# Mutating a nanobody against the SidC carrier domain

The target is the carrier domain of the nonribosomal peptide synthetase SidC from Aspergillus fumigatus.

Target sequence: EKALELRTLVLDLVAQTTGQDISVIKPNTSLYTLGLDSLGSMQFLQKLRDKSLHNLSVGDVLQSNTVNGLLTLILNGK

Starting nanobody, numbered sequentially along the chain: QVQLQESGGGLVQAGSSLRLACAATGSLSSMDAMGWYRQAPGKQRGMVAIIIGSYSPDYADSVKGRFTISRDNAKNTVYLQMNSLKPEDTATYYCHARRLEVSGDDYEFYFYWGQGTQVTVSS

The two are predicted to dock like this:
């Protein structure tokens, strides 16, 4: 329930940050291919902070590699 | 099945306000995303404003400070208050909803769109 809400939010924020249509953001899509570089990761994390959600670094985001890697990282809170 | 019904569009002068409403019927919960997209002639459809669950709304940069989205979860209705309208806001405005289904590590969106309501802002 809350996990579904958070998952929906994360996917939307990736779309907003990268300028990509949310329909092309699939679990195994590479974050690099979407354009989520260091600057994009900072903007993404700022948007999470604006939602009162943040315990990750830019490095954490970049090392996630794929959309599903990022979702798992955020949903697990580590 | 989700159906979306927009209302509130029209022709107005620059500087005017309009309020759009979109009522959803069917299997949509307060945790799903609802919002507004718009498409001007020759342009791609773009996000205007969106609400996801209990999180604060997001807006396109071009409308921040002028437009306010709100949601009545009991009625599954989303509103867009549009103030200080500009000719550049002229577009067909579409109500949009997304339902996310998750299976293990996979997910799938179901996308729903209204028929659109025309907003025309004359100078």
């Amino acid at each position: 329930e809350k996990a579904l809400e958070l998952r929906t939010l994360v996917l939307d924020l990736v779309a907003q940050t990268t300028g990509q249509d949310i329909s092309v953001i699939k679990p195994n899509t590479s974050l690099y291919t979407l354009g989520l570089d260091s600057l994009g990761s900072m903007q993404f994390l700022q948007k999470l902070r604006d939602k009162s959600l943040h315990n990750l670094s830019v490095g954490d985001v970049l090392q996630s590699n794929t959309v599903n890697g990022l979702l798992t990282l955020i949903l697990n809170g580590k | 099945q989700v159906q979306l019904q927009e209302s509130g569009g029209g022709l107005v002068q620059a500087g005017s306000s309009l309020r759009l409403a979109c009522a959803a019927t069917g299997s949509l919960s307060s945790m799903d995303a609802m919002g507004w997209y718009r498409q001007a002639p020759g342009k791609q459809r773009g996000m205007v404003a969106i609400i996801i669950g209990s999180y604060s709304p997001d807006y396109a940069d071009s409308v921040k400070g002028r437009f306010t989205i709100s949601r009545d979860n009991a009625k599954n209705t989303v509103y867009l208050q549009m103030n200080s309208l500009k000719p550049e806001d002229t577009a067909t405005y579409y109500c949009h909803a997304r339902r996310l289904e998750v299976s293990g590590d996979d997910y799938e969106f179901y996308f729903y769109w209204g028929q659109g309501t025309q907003v025309t802002v004359s100078s």

All structures and binding effects here are predicted by computation, and none has been measured in a lab.

## 1. I52V/V102L/Y107F/F109Y

First up is I52V/V102L/Y107F/F109Y, which is predicted to enhance binding. In the binder's CDR3 loop, a hydroxyl effectively changes places. Position 107 gives up its hydrogen bond to the backbone of target I25, and the new Y109 takes it over, while F107 still lies against target L11, K26 and P27.

The longer L102 reaches target L4 as well as R7, and V52 in CDR2 keeps the contacts isoleucine made. No single mutation can take the credit, and all four enter the baseline.

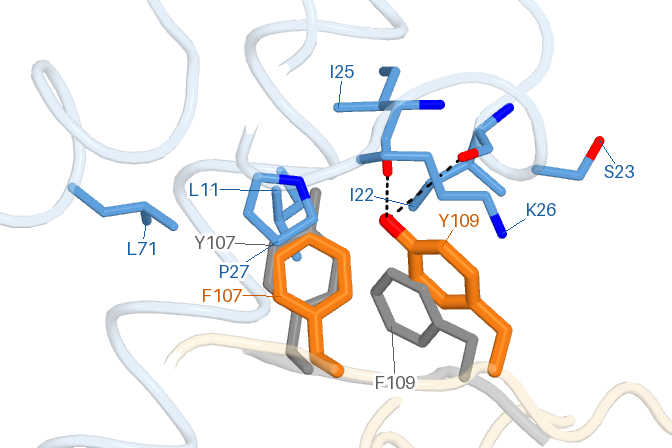
Y107F/F109Y near target L11, I22, I25, K26 and P27, with old side chains in gray, new ones in orange and target residues in blue. Each close-up shows one of several predicted models, with close polar atoms joined by dashes; the text counts only contacts that most of the models share.

## 2. Y55V/L100N/L102P

For Y55V/L100N/L102P, the computed binding verdict is strongly unfavorable. The binder's Y55, in CDR2, spreads across target E5, L6, L9, K51 and L53, whereas valine reaches only E5. In CDR3, N100 merely grazes the target, and P102 lets go of target L4 and R7. Losing nonpolar contact in both loops is a plausible cause. The baseline stays.

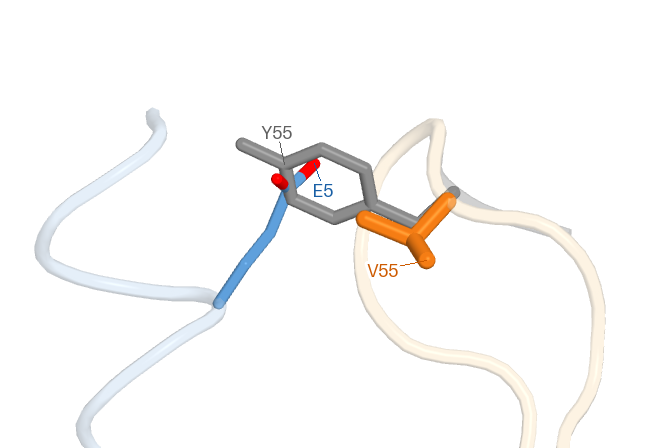
Y55V beside target E5, with the old binder overlaid on the new pose.

## 3. L100N

On its own, L100N brings a predicted gain in affinity. The binder's leucine rested against target L4 and L11, while asparagine hydrogen-bonds to target T8. A small amide seems to suit that threonine's hydroxyl, and N100 joins the baseline. The previous mutant's loss therefore probably came from Y55V, L102P or the way the mutations combined.

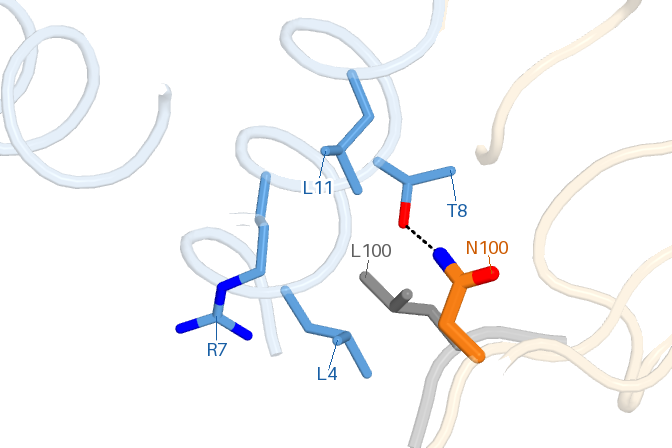
L100N among target L4, R7, T8 and L11.

## 4. A33V/G104A

When A33V/G104A is introduced, the modelled complex is tighter. V33 in CDR1 only brushes target T8 and D12, as alanine did. In CDR3, G104 had no lasting contact, but A104 makes a backbone hydrogen bond to target N68. The binder's L102 also gains a backbone hydrogen bond to target R7 and contact with L11. Replacing a flexible glycine may help settle the loop, though neither mutation is tested alone. Both carry forward.

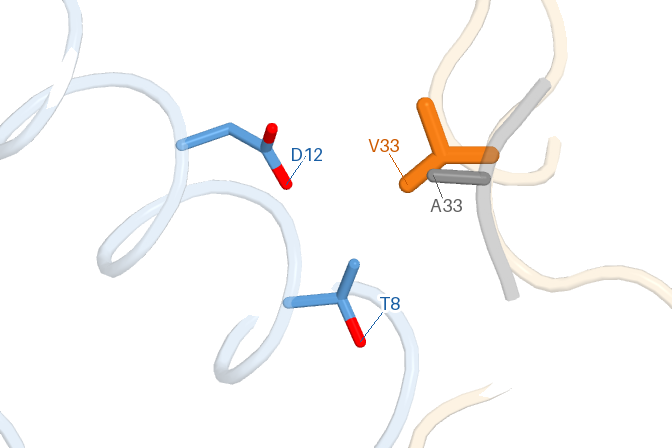
A33V with target T8 and D12.

## 5. S54R/S103D/F107L

With S54R/S103D/F107L, the nanobody is expected to bind more loosely. R54 turns a hydrogen bond with target E5 into a salt bridge, while D103 loses serine's faint contacts. L107 keeps the backbone hydrogen bond to target K26 and still meets P27, but no longer covers L11, V67 and L71. Uncovering that hydrophobic patch may outweigh the new charge pair. None of these mutations is kept.

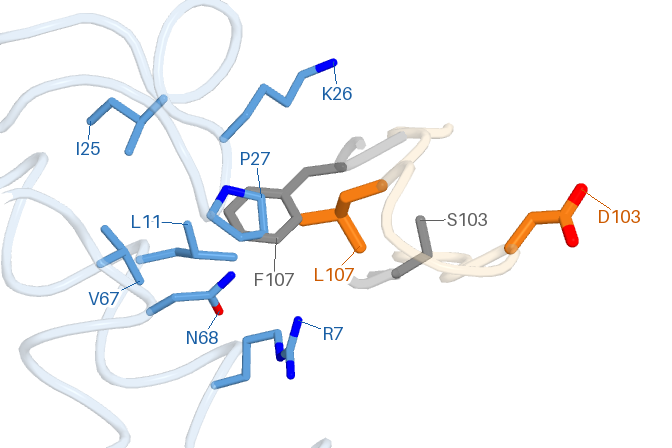
F107L/S103D near target R7, L11, K26, P27 and V67.

## 6. G53N/D58N/L102A/Y109F

Next is G53N/D58N/L102A/Y109F, which is predicted to reduce binding sharply. N53 moves against target E5, but N58 trades a salt bridge with target K51 for a hydrogen bond. A102 is too short to cover target L4, R7 and L11 as leucine did, and F109 lacks the hydroxyl that bonded to the backbone of target I25. Backbone hydrogen bonds from binder S54, A104 and F107 vanish too, suggesting a widely loosened interface. The baseline holds.

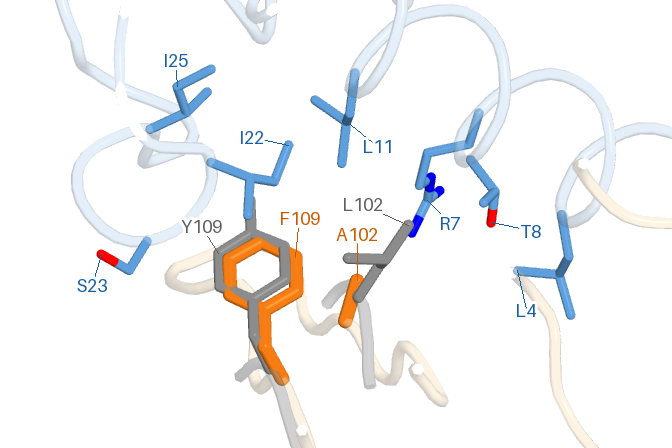
Y109F/L102A with target L4, R7, L11, I22 and I25.

## 7. M34V/S103T/F111H

For M34V/S103T/F111H, the predicted effect on binding is favorable. In CDR3, F111 leaned on target I22, whereas H111 uses its polar ring to hydrogen-bond with target S23. Binder position 34 makes no stable contact either way, and T103 skims the target as serine did. The new bond is a possible explanation, but it is not isolated, and binder A104 loses its bond to target N68. All three mutations enter the baseline.

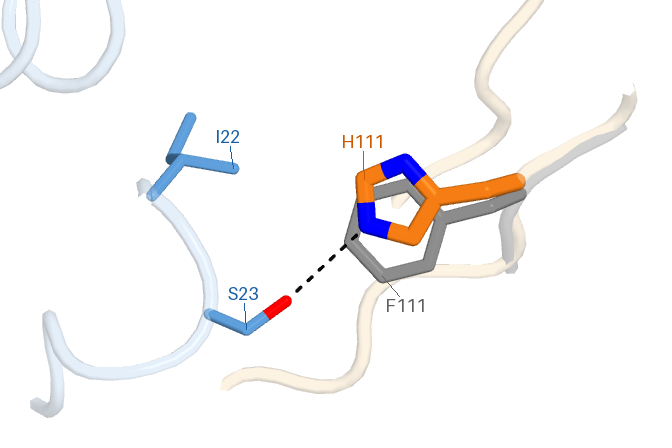
F111H beside target I22 and S23.

## 8. P57Q/N100D/F107M

P57Q/N100D/F107M shows a large loss in computed affinity, and the nanobody sits differently on the target. D100 forms a salt bridge with target R7 in place of the hydrogen bond to T8, and Q57 loses proline's light touch on target K51. M107 retains none of phenylalanine's contacts. A flexible chain may be a poor substitute for that flat ring, though the changed pose makes blame hard to assign. The mutant is dropped.

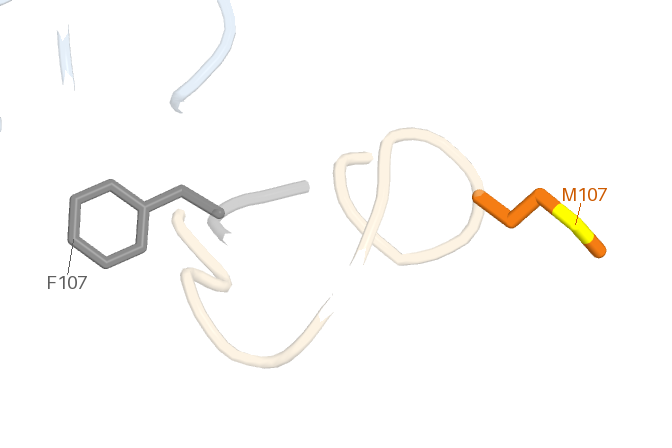
F107M with the old binder overlaid on the new pose and no target residue near enough to draw.

## 9. D58E/Y59R

With D58E/Y59R in place, the modelled complex is about as tight as the baseline. The longer E58 keeps the salt bridge to target K51, adds one to K47 and reaches L13. Its CDR2 neighbor, position 59, has no settled contact before or after. The extra contacts bring no clear benefit, perhaps because exposed charges pair nearly as well with water. The baseline is unchanged.

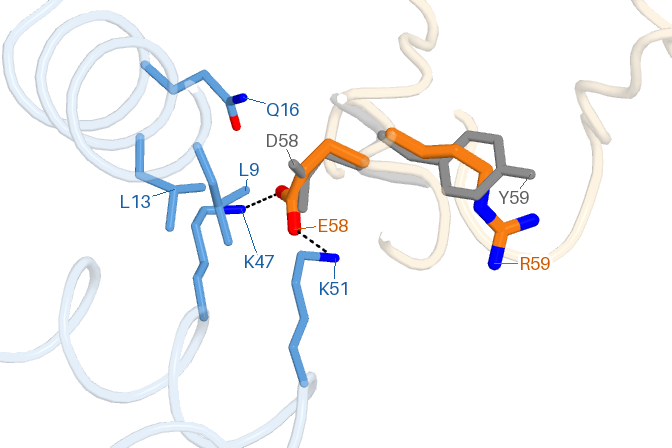
D58E/Y59R near target L13, Q16, K47 and K51.

## 10. S56I/Y59W

S56I/Y59W is predicted to loosen the nanobody's hold on the target. I56 keeps the backbone hydrogen bond to target K51 but has no hydroxyl for the side-chain one, and W59 finds no steady partner. Nearby, binder Y55 slips off target L6 and K51, and binder V52 off target D12. Binder P57 and D58 gain contacts, but apparently too little to offset the disturbed CDR2 packing. Neither mutation is kept.

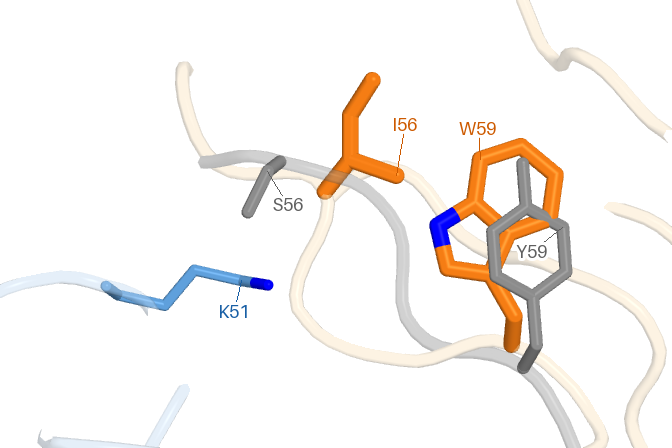
S56I/Y59W with target K51.

## 11. Y55L/S56A/R98S/L102I

The prediction for Y55L/S56A/R98S/L102I is greatly reduced binding. No reliable pose emerges, so the new contacts are unknown. The mutations remove Y55's broad ring, the S56 hydroxyl that bonded to target K51 and the R98 charge that paired with target D12, and they reshape position 102. Losing several anchors together is a reasonable guess at the cause. The baseline stands.

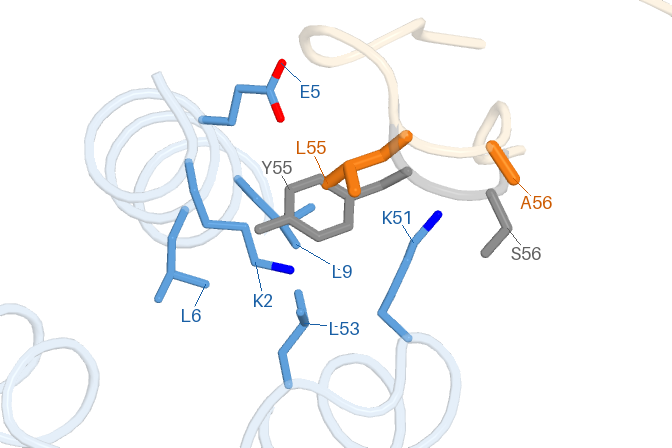
Y55L/S56A with target E5, L6, L9, K51 and L53.

## 12. R98A

For R98A alone, the computed binding verdict is strongly unfavorable. At the base of CDR3, R98 forms a salt bridge with target D12 and lies against I22, and alanine does neither. Binder Y109 picks up a hydrogen bond to target D12, but V52, S56 and L102 each lose a contact. Arginine's charge and reach appear to support the interface well beyond its own position, and it stays.

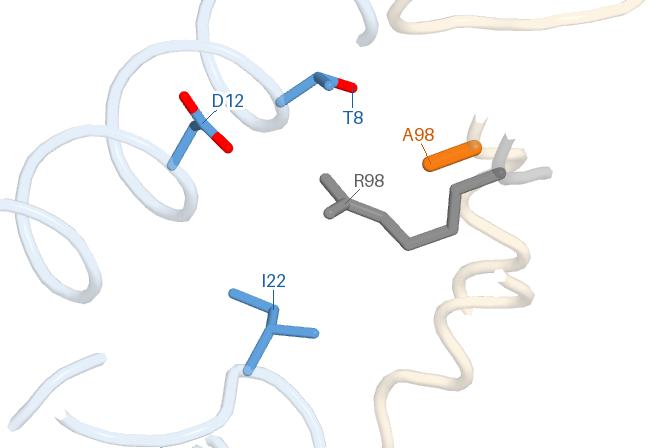
R98A near target T8, D12 and I22.

## 13. D58S/F107Y

D58S/F107Y gives essentially no change in predicted affinity. Y107 covers target L11, K26, P27, V67 and L71 just as phenylalanine does, so either ring seems to fit. S58 replaces the salt bridge to target K51 with a hydrogen bond, suggesting that this charge pair is dispensable. The baseline keeps D58 and F107.

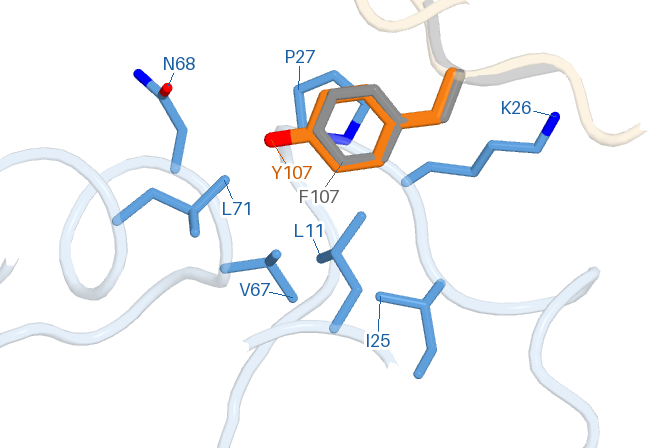
F107Y among target L11, K26, P27, V67 and L71.

## 14. Y55F

When Y55F is introduced, the complex is predicted to be about equally tight. Phenylalanine meets the same target residues: E5, L6, L9, K51 and L53. The ring, lying against leucines and the carbon stretches of charged side chains, seems to do the work, with little help from the hydroxyl. Y55 remains in the baseline.

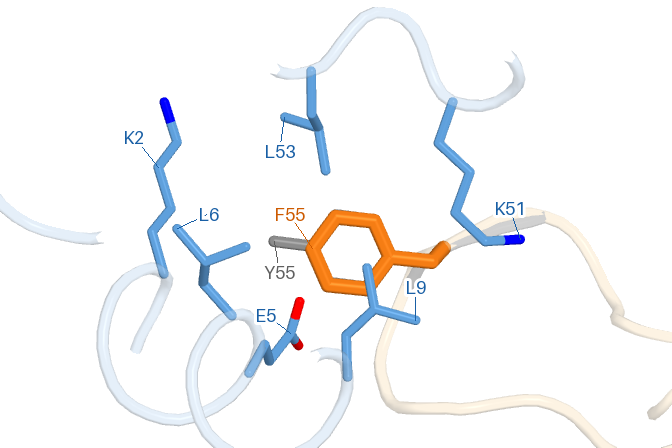
Y55F among target E5, L6, L9, K51 and L53.

## 15. D32N/S56T/D58N/L102F

With D32N/S56T/D58N/L102F, the nanobody is expected to bind much like the baseline. N32 stays at the fringe of the interface, and T56 preserves serine's hydrogen bonds to target K51. F102 spreads over target L4, R7, T8 and L11 but loses the backbone hydrogen bond to R7. N58 again gives up its salt bridge, which hints that D58N was not the main problem in mutant 6. Nothing is carried forward.

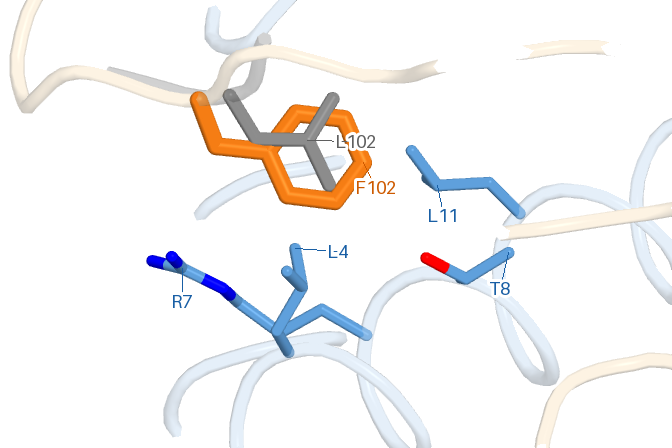
L102F with target L4, R7, T8 and L11.

## 16. N100F/D105L/F107Y

N100F/D105L/F107Y is predicted to be a far worse binder than the baseline. F100 touches target L4 but cannot hydrogen-bond to T8, and L105 loses a slight contact with target P27. Y107 now rests only on that proline, while binder L102 comes away from target R7 and L11. Since F107Y was tolerated in mutant 13, N100F or D105L more likely unseats CDR3. The mutant is set aside.

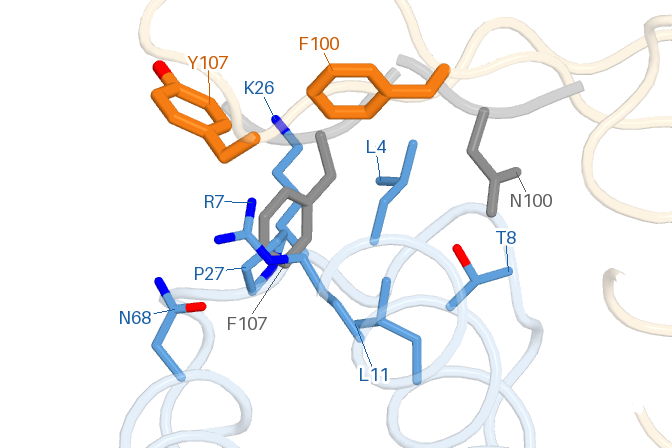
F107Y/N100F near target L4, R7, T8, L11, K26 and P27.

## What this target wants from a binder

The best design overall is mutant 7, predicted to bind far better than the starting nanobody. It carries A33V/M34V/I52V/L100N/V102L/S103T/G104A/Y107F/F109Y/F111H.

Final sequence: QVQLQESGGGLVQAGSSLRLACAATGSLSSMDVVGWYRQAPGKQRGMVAIIVGSYSPDYADSVKGRFTISRDNAKNTVYLQMNSLKPEDTATYYCHARRNELTADDFEYYHYWGQGTQVTVSS

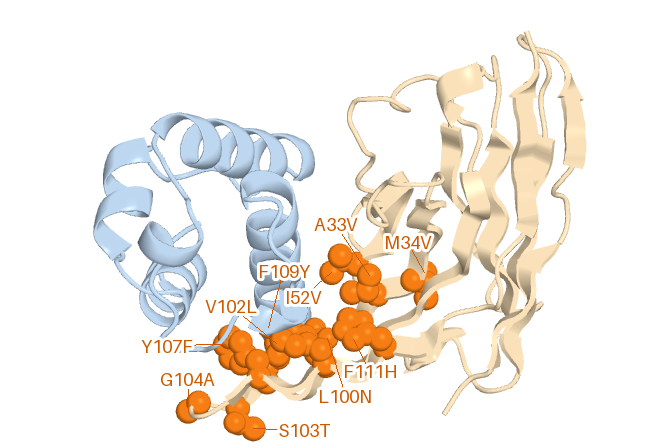
The whole final complex, with the target in pale blue, the binder in pale orange and side chains that differ from the start as orange spheres.

In CDR3, the predictions most clearly favor arginine at 98, paired with target D12, and asparagine at 100, bonded to target T8. Single mutations support both. Evidence from combined mutations favors an aromatic ring at 107 over target L11, P27, V67 and L71, and a sizeable hydrophobic side chain at 102 against target R7 and L11. It also points to tyrosine at 109 and histidine at 111, which hydrogen-bond to the target's I25 backbone and S23, respectively.

In CDR2, the predictions favor tyrosine or phenylalanine at 55 against the target's leucines, and serine or threonine at 56 beside target K51. Position 58 is permissive, with glutamate, serine and asparagine all appearing in mutants that match the baseline.

The changes to avoid, by these predictions, begin with removing R98. Losing the ring at 55 or 107, shrinking 102, placing isoleucine at 56, or putting aspartate or phenylalanine at 100 also accompanies weaker predicted binding, although each appears only alongside other mutations.